# Interface mutations in a nanobody against a phage gp6-like head-tail connector protein

A surface that mixes glutamates with small hydrophobic patches poses a chemical problem: a binder must cover the nonpolar groups without leaving nearby carboxylates stripped of water and unpaired. The phage gp6-like head-tail connector protein presented such a site along its helices and N-terminal segment.

Target sequence: MVVTLKEAKQYLRVDSSDEDESIVQFMCTAECLILDVSRRSAEELEAYEDIVRTAELYAIAYLYEHREEANHRAMTETLKYLLFSVRKEAF

Starting nanobody: ELQLVESGGGLVQAGGSLTVSCAASGRGFGLLSLAWSRQAPGKERELVAGINSRGKTYYADTVKGRFTISRDNAKNTLYLQMNSLKPEDTAMYYCAAGVSLFPFREELYDYWGQGTQVTVSG

Co-folded model of the target and the binder:
């Protein structure tokens, strides 16, 4: 993540620690999806920090608000859009 | 809330070895990236070693080959094995945890311990 748990909680407007483990899980899920969609390693994403930050906050907020839903397709499509310029092309 | 407590610091002669430990209490240890940072008197804090949740390790050039980071998720414990110690390794050693994509950015770690002192006499 390029965002901290503190930053994620500020973005979500969460003041307590009661949900910290769940939010960390959403952060880990968001990281895995961003790595998958971008086709880049964590080290390669350092050059794209601003775009990665935007994608991370979007994914965390989506998972937080839709945590009981089975379908996250809309989130994945938006991540593909946000990370289009970052995505490593296969030749 | 996750709490981190370091132990195992002490006085050791140059060329010697020492292991410091970090015990975590609370939930979510196994999901986190972990690191050791150090601060010598009058110097800036620096990250010296990191380990992600999948076990990949990272080292600062100043300690590579001498220090080994490891984790035991069953015991919620982080370790730093320090070999071939030099007087320059004298510092307060801090345990850190977070969901960090970049292992050597201290601002990305949410949880910090109080530190354990390591003193290397020449």
């Amino acid at each position: 993540m390029v965002v901290t748990l503190k930053e994620a909680k500020q973005y979500l407007r969460v003041d307590s620690s009661d949900e910290d483990e769940s939010i960390v899980q959403f952060m880990c899920t968001a990281e895995c999806l961003i790595l998958d969609v971008s086709r880049r390693s964590a080290e390669e994403l350092e050059a794209y920090e601003d775009i990665v930050r935007t994608a991370e906050l979007y994914a965390i907020a989506y998972l937080y608000e839709h945590r009981e839903e089975a379908n996250h397709r809309a989130m994945t499509e938006t991540l593909k859009y946000l990370l289009f310029s970052v995505r490593k092309e296969a030749f | 809330e996750l709490q981190l407590v370091e132990s195992g610091g002490g006085l050791v002669q140059a060329g010697g070895s020492l292991t410091v430990s970090c015990a975590a209490s609370g939930r979510g240890f196994g999901l986190l990236s972990l690191a050791w940072s150090r601060q010598a008197p009058g110097k800036e804090r620096e990250l010296v070693a990191g380990i992600n949740s999948r076990g990949k390790t990272y080292y600062a050039d100043t300690v590579k080959g001498r220090f080994t980071i490891s984790r035991d998720n069953a015991k919620n414990t982080l370790y730093l094995q320090m070999n071939s110690l030099k007087p320059e390794d004298t510092a307060m050693y801090y345990c850190a945890a977070g969901v960090s994509l970049f292992p050597f950015r201290e601002e990305l770690y949410d949880y910090w311990g109080q530190g354990t002192q390591v003193t290397v006499s020449g």

All structures and outcomes came from a predictive model, and binding was never measured. Residues were numbered sequentially along each chain, without an antibody convention. Each design was compared with the parent sequence, meaning the best one up to that point.

## D110E

With D110E in CDR3, the nanobody was predicted to bind worse. Asp110 had rested against target Thr4 and Leu5 and hydrogen-bonded to the backbone of Leu5 and Lys6, where a helix begins. The longer glutamate may have suited that spot less well, but the variant could not be placed reliably.

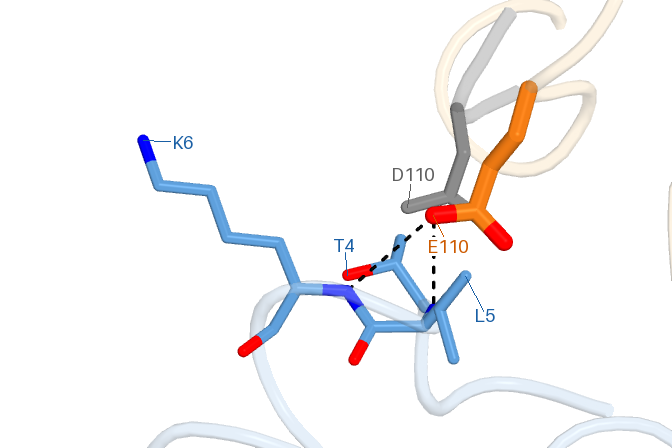
D110E is shown with the old side chain in gray, the new in orange, and target Thr4, Leu5 and Lys6 in blue. These views use one predicted model apiece and draw its polar contacts as dashes; some don't hold up in repeat predictions, and the text doesn't count them.

## L101F

The CDR3 mutation L101F was computed to be about neutral and was not kept. Leu101 had contacted target Met1, Glu31, Ala42 and Leu45, with a main-chain hydrogen bond to Met1. Phenylalanine retained only the Glu31 contact, suggesting that the others contributed little.

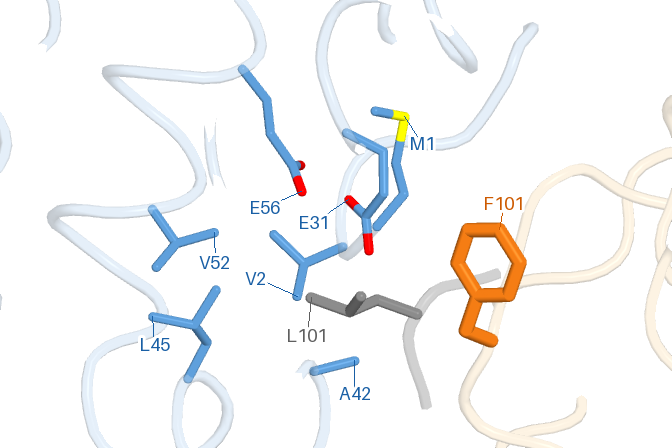
L101F is shown near target Met1, Glu31, Ala42 and Leu45.

## L31Y+R54L

L31Y+R54L was less likely to bind, by the model. In CDR1, Leu31 had lain against target Val24, while Arg54 in CDR2 only grazed target Cys32. No dependable complex emerged, and the added bulk of tyrosine could not be separated from the loss of charge.

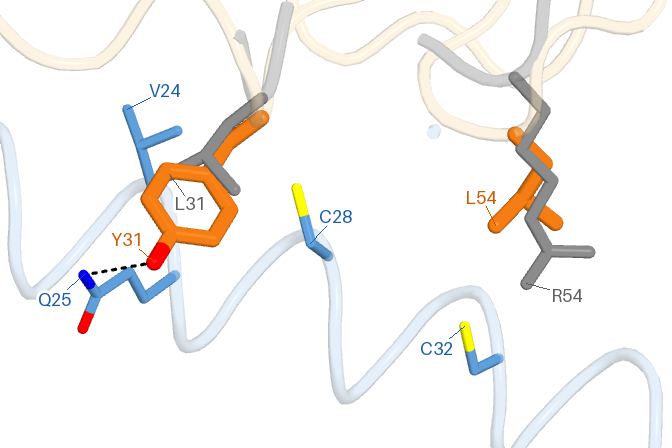
L31Y+R54L is shown with target Val24, Gln25, Cys28 and Cys32.

## D110G+Y111L

D110G+Y111L gave a large predicted loss. Both original CDR3 residues had contacted target Leu5, and glycine cannot supply aspartate's side-chain hydrogen bonds. The binding geometry was uncertain, and neither mutation could be blamed alone.

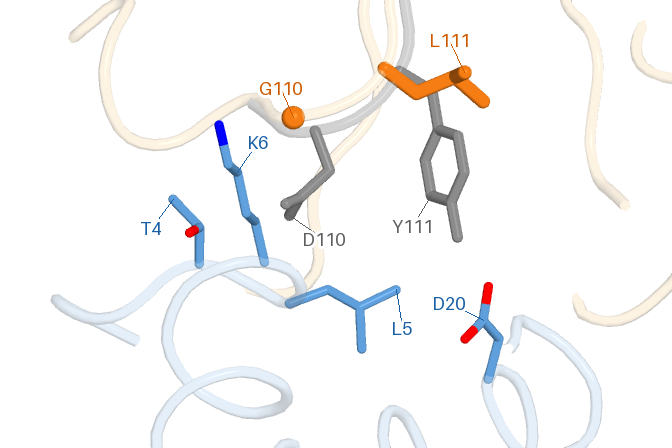
D110G+Y111L is overlaid on the parent's pose beside target Thr4, Leu5, Lys6 and Asp20.

## K56S+R105K

K56S+R105K was computed to be strongly unfavorable. Lys56 in CDR2 had formed a salt bridge with target Glu43, and Arg105 in CDR3 another with target Glu49, despite lying near target Arg53. Serine is uncharged and lysine lacks arginine's broad guanidinium group, so both pairings may have suffered, although the model settled on no trustworthy arrangement.

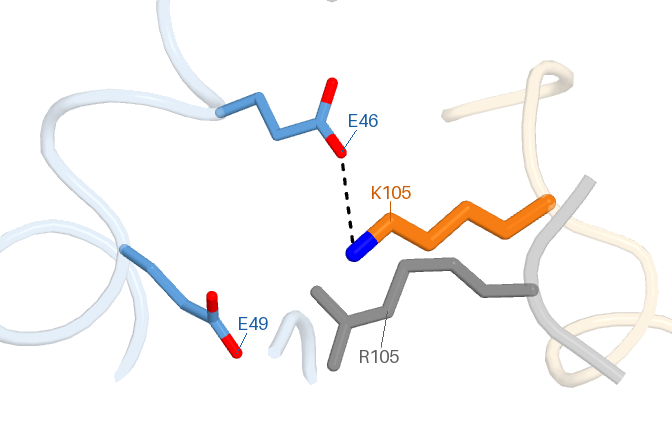
R105K is shown with target Glu46 and Glu49.

## G28T

The modelled interface improved with G28T in CDR1. Gly28 had scarcely reached target Glu21, whereas threonine lay against both Glu21 and Val24. Its small branched side chain probably filled vacant space along the helix. This design became the parent sequence.

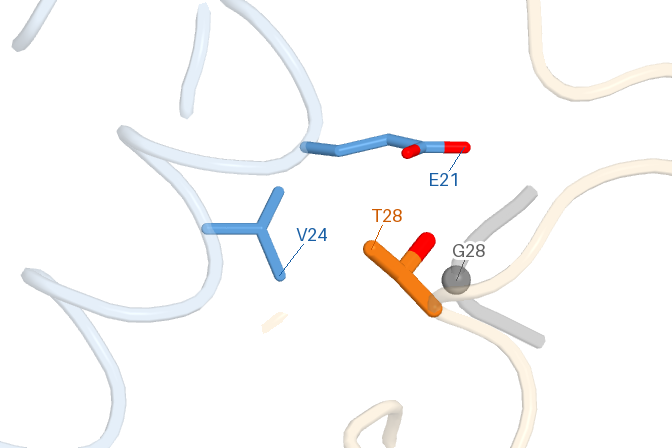
G28T is shown beside target Glu21 and Val24.

## L101R

L101R left predicted binding essentially unchanged and was not adopted. Arginine kept contact with target Glu31 and Ala42 and added a salt bridge to Glu31, but lost Met1 and Leu45. Binder Val99 also lost its hydrogen bond to target Met1, so gains and losses may have cancelled.

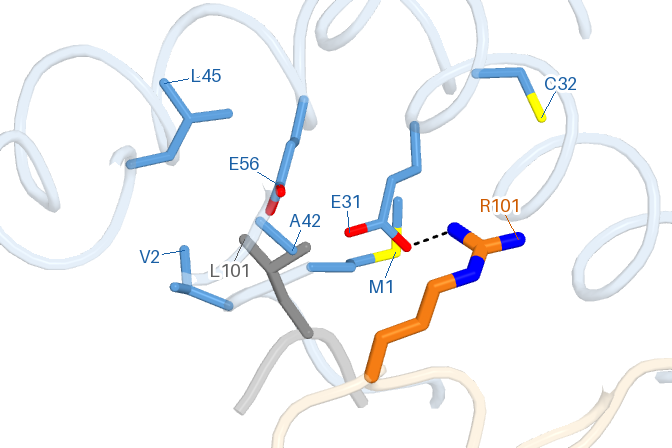
L101R is shown near target Met1, Glu31, Ala42 and Leu45.

## D110F+Y111S

The design carrying D110F+Y111S was predicted to bind worse. Phe110 met target Leu5 and Val24 but lacked aspartate's hydrogen bonds, and Ser111 lost tyrosine's marginal contacts with target Leu5 and Asp20. Binder Thr28 also left target Val24. The new nonpolar contact apparently did not compensate.

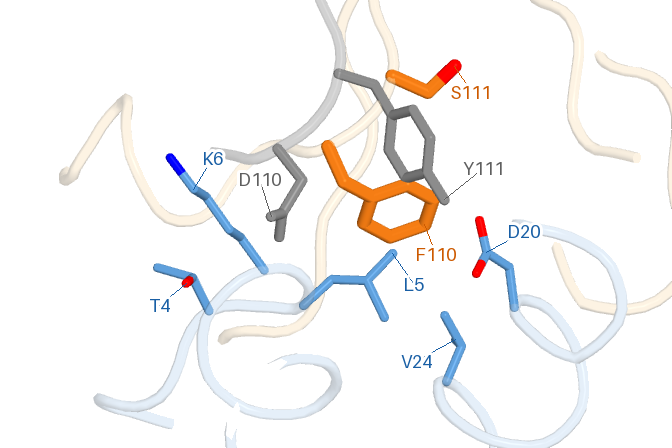
D110F+Y111S is shown with target Thr4, Leu5, Lys6, Asp20 and Val24.

## F104H

F104H in CDR3 produced a large predicted gain. Phenylalanine had made no persistent contact, whereas histidine hydrogen-bonded to target Glu46, plausibly because its ring offers a donor to the carboxylate. Adjustments elsewhere may have contributed, as binder Ser100 replaced Val99 in bonding to the backbone of target Met1. The mutation was carried forward with G28T.

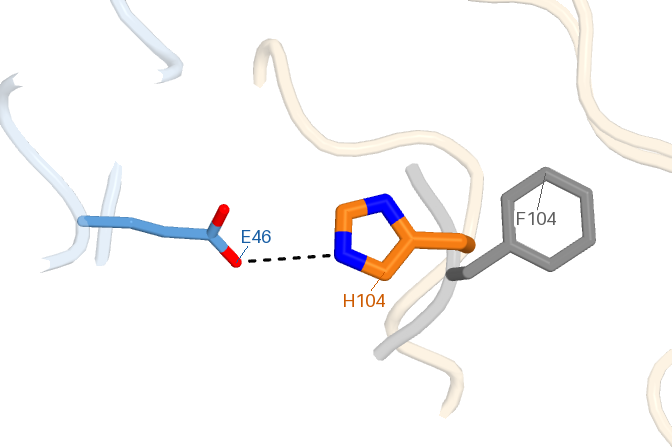
F104H is shown beside target Glu46.

## R27H+S100K

The modelled interface deteriorated sharply with R27H+S100K. In CDR1, His27 preserved arginine's contacts with target Glu21. In CDR3, Lys100 lost serine's hydrogen bond to target Met1 and only brushed Met1 and Glu31, while binder Leu31 parted from target Val24. This suggested a need for a small polar residue at position 100, though neither mutation was tested alone.

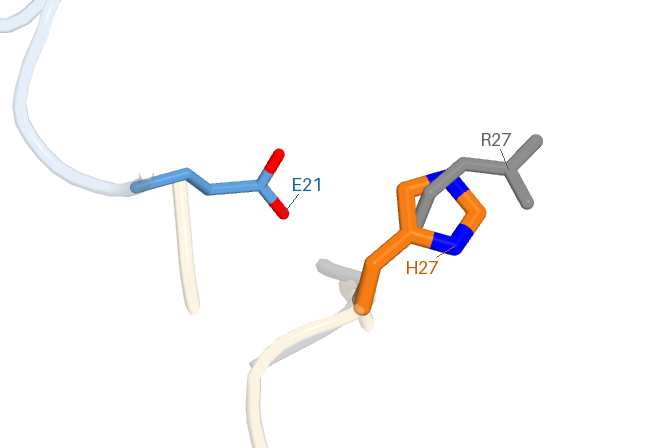
R27H is shown beside target Glu21.

## L108H

By the model, L108H in CDR3 made the nanobody far less likely to bind. Leucine had covered target Val2; histidine instead bonded to that residue's backbone and leaned on Thr4. Binder Leu101 and Phe102 also lost target Ala42. A hydrogen bond seemed a poor substitute for hydrophobic contact here.

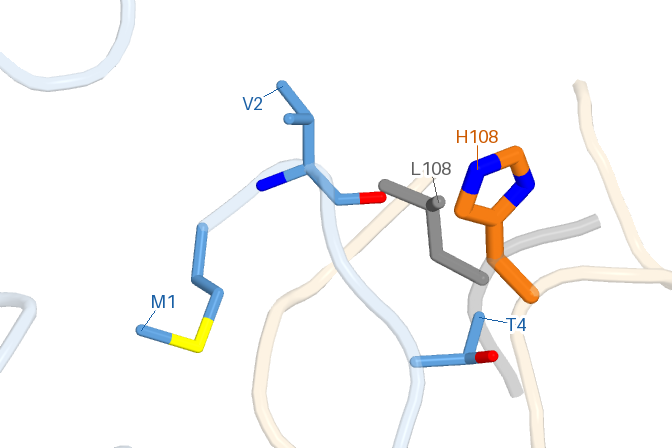
L108H is shown with target Met1, Val2 and Thr4.

## L31I+K56G

A large predicted loss followed L31I+K56G. Isoleucine retained leucine's contacts with target Val24, Gln25 and Cys28, whereas glycine abolished the salt bridge to target Glu43. The missing charge pair was the likelier cause, although an effect of isoleucine's shape was not excluded.

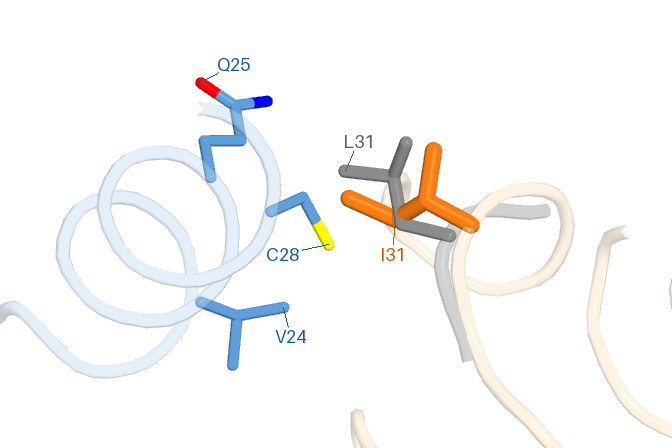
L31I is shown with target Val24, Gln25 and Cys28.

## K56N+R105N

K56N+R105N was predicted to bind much worse. In the parent sequence, Lys56 paired with target Glu43, and Arg105 with target Glu46 and Glu49. Neither asparagine held a lasting contact, consistent with this acidic patch favoring long, positively charged partners.

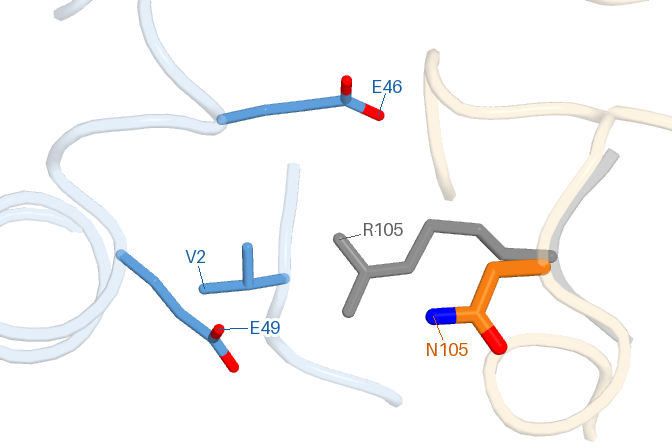
R105N is shown with target Val2, Glu46 and Glu49.

## V99M+L101M

The CDR3 pair V99M+L101M was computed to be unfavorable. Met99 kept valine's contacts with target Val24 and Met27 and added Met1 and Cys28, while Met101, like leucine, met target Glu31 and Ala42. However, binder Ser100 lost its bond to target Met1, and binder Leu108 left target Val2. The longer side chains may have displaced their neighbors.

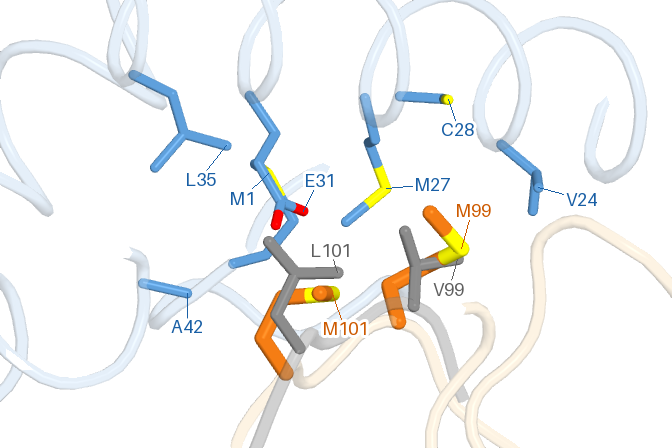
V99M+L101M is shown near target Met1, Val24, Met27, Cys28, Glu31 and Ala42.

## L32N

L32N in CDR1 brought a predicted loss. Leucine had only skimmed target Val24, asparagine made no stable contact, and binder Leu108 shifted from target Val2 to Thr4. These small changes did not clearly explain the result.

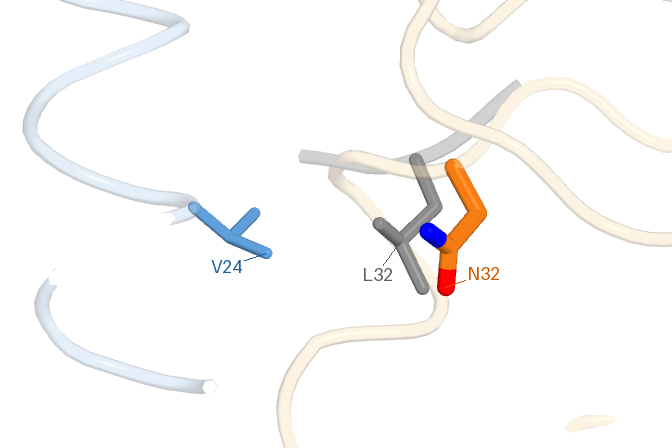
L32N is shown beside target Val24.

## F102L+Y111W

With F102L+Y111W in CDR3, the nanobody was predicted to bind better. Leu102 kept phenylalanine's contacts with target Ala42 and Glu46 and exchanged Met1 for Glu43. Trp111 stayed on target Leu5 without tyrosine's hydrogen bond to Asp20, and binder Leu101 gained a backbone hydrogen bond to target Glu31. Either mutation may have improved the fit, and both entered the parent sequence.

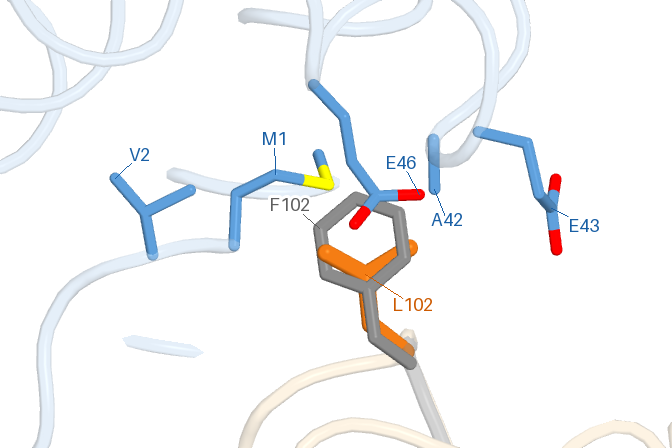
F102L is shown near target Met1, Ala42, Glu43 and Glu46.

## D110G

D110G alone made binding less likely, by the model. Glycine gave up the contacts with target Thr4 and Leu5 and the hydrogen bonds to the Leu5 and Lys6 backbone. This supported a role for the carboxylate in accepting bonds from exposed amides at the start of the helix.

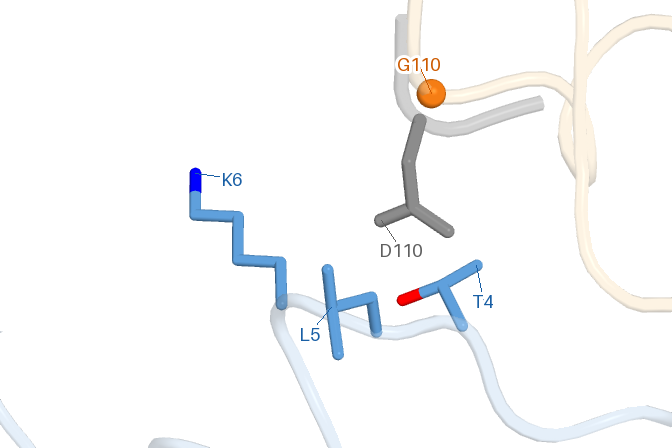
D110G is shown with target Thr4, Leu5 and Lys6.

## R105S+D110E

The modelled interface deteriorated with R105S+D110E. Serine lost arginine's salt bridges to target Glu46 and Glu49, while Glu110 reproduced aspartate's contacts with target Thr4, Leu5 and Lys6. The lost bridges offered an explanation, but D110E had been unfavorable alone in the starting sequence and may also have contributed.

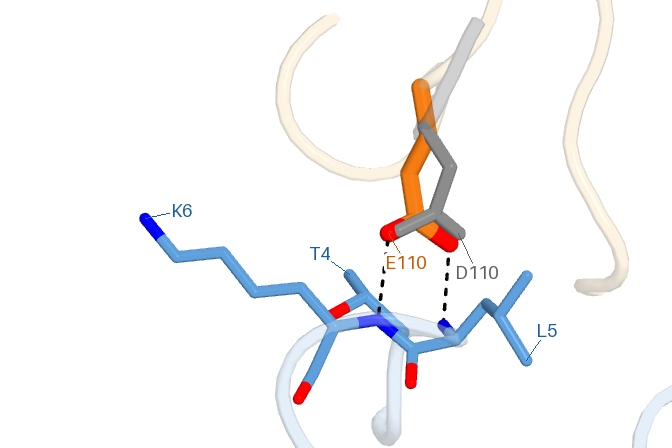
D110E is shown with target Thr4, Leu5 and Lys6.

## G28T+F102L+F104H+Y111W

The best design overall carried G28T+F102L+F104H+Y111W. Its interface was modelled with confidence, and it was predicted to bind far better than the starting nanobody.

Final sequence: ELQLVESGGGLVQAGGSLTVSCAASGRTFGLLSLAWSRQAPGKERELVAGINSRGKTYYADTVKGRFTISRDNAKNTLYLQMNSLKPEDTAMYYCAAGVSLLPHREELYDWWGQGTQVTVSG

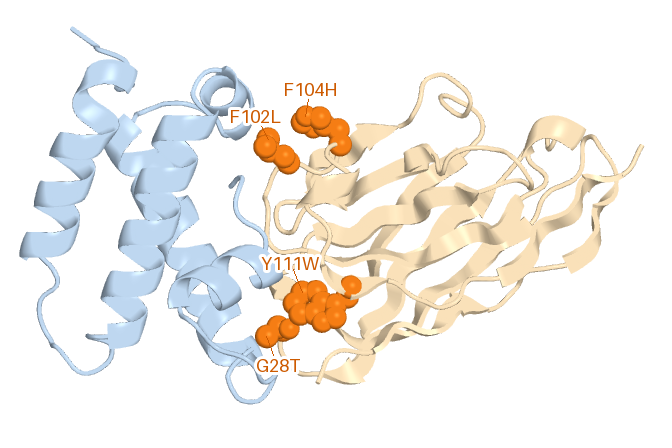
The final complex is shown with the target in pale blue, the binder in pale orange, and the mutated side chains as orange spheres.

## What the predictions favored

At target Glu43, Glu46 and Glu49, the predictions favored long cations and a hydrogen-bond donor, supplied by binder Lys56, Arg105 and His104. Along the target's N-terminal backbone, they favored short polar side chains, namely binder Asp110 and probably Ser100.

Close packing completed the modelled interface. Binder Thr28, Leu31 and Val99 surrounded target Val24, binder Leu108 covered target Val2, and the jointly introduced Leu102 and Trp111 met target Ala42 and Leu5, respectively. Binder position 101 tolerated both aromatic and charged replacements.

The predictions argued against replacing binder Asp110 or making Leu32 or Leu108 polar. On the weaker evidence of paired mutations, they also argued against removing the charges at positions 56 and 105 or lengthening the side chains at 99 and 100.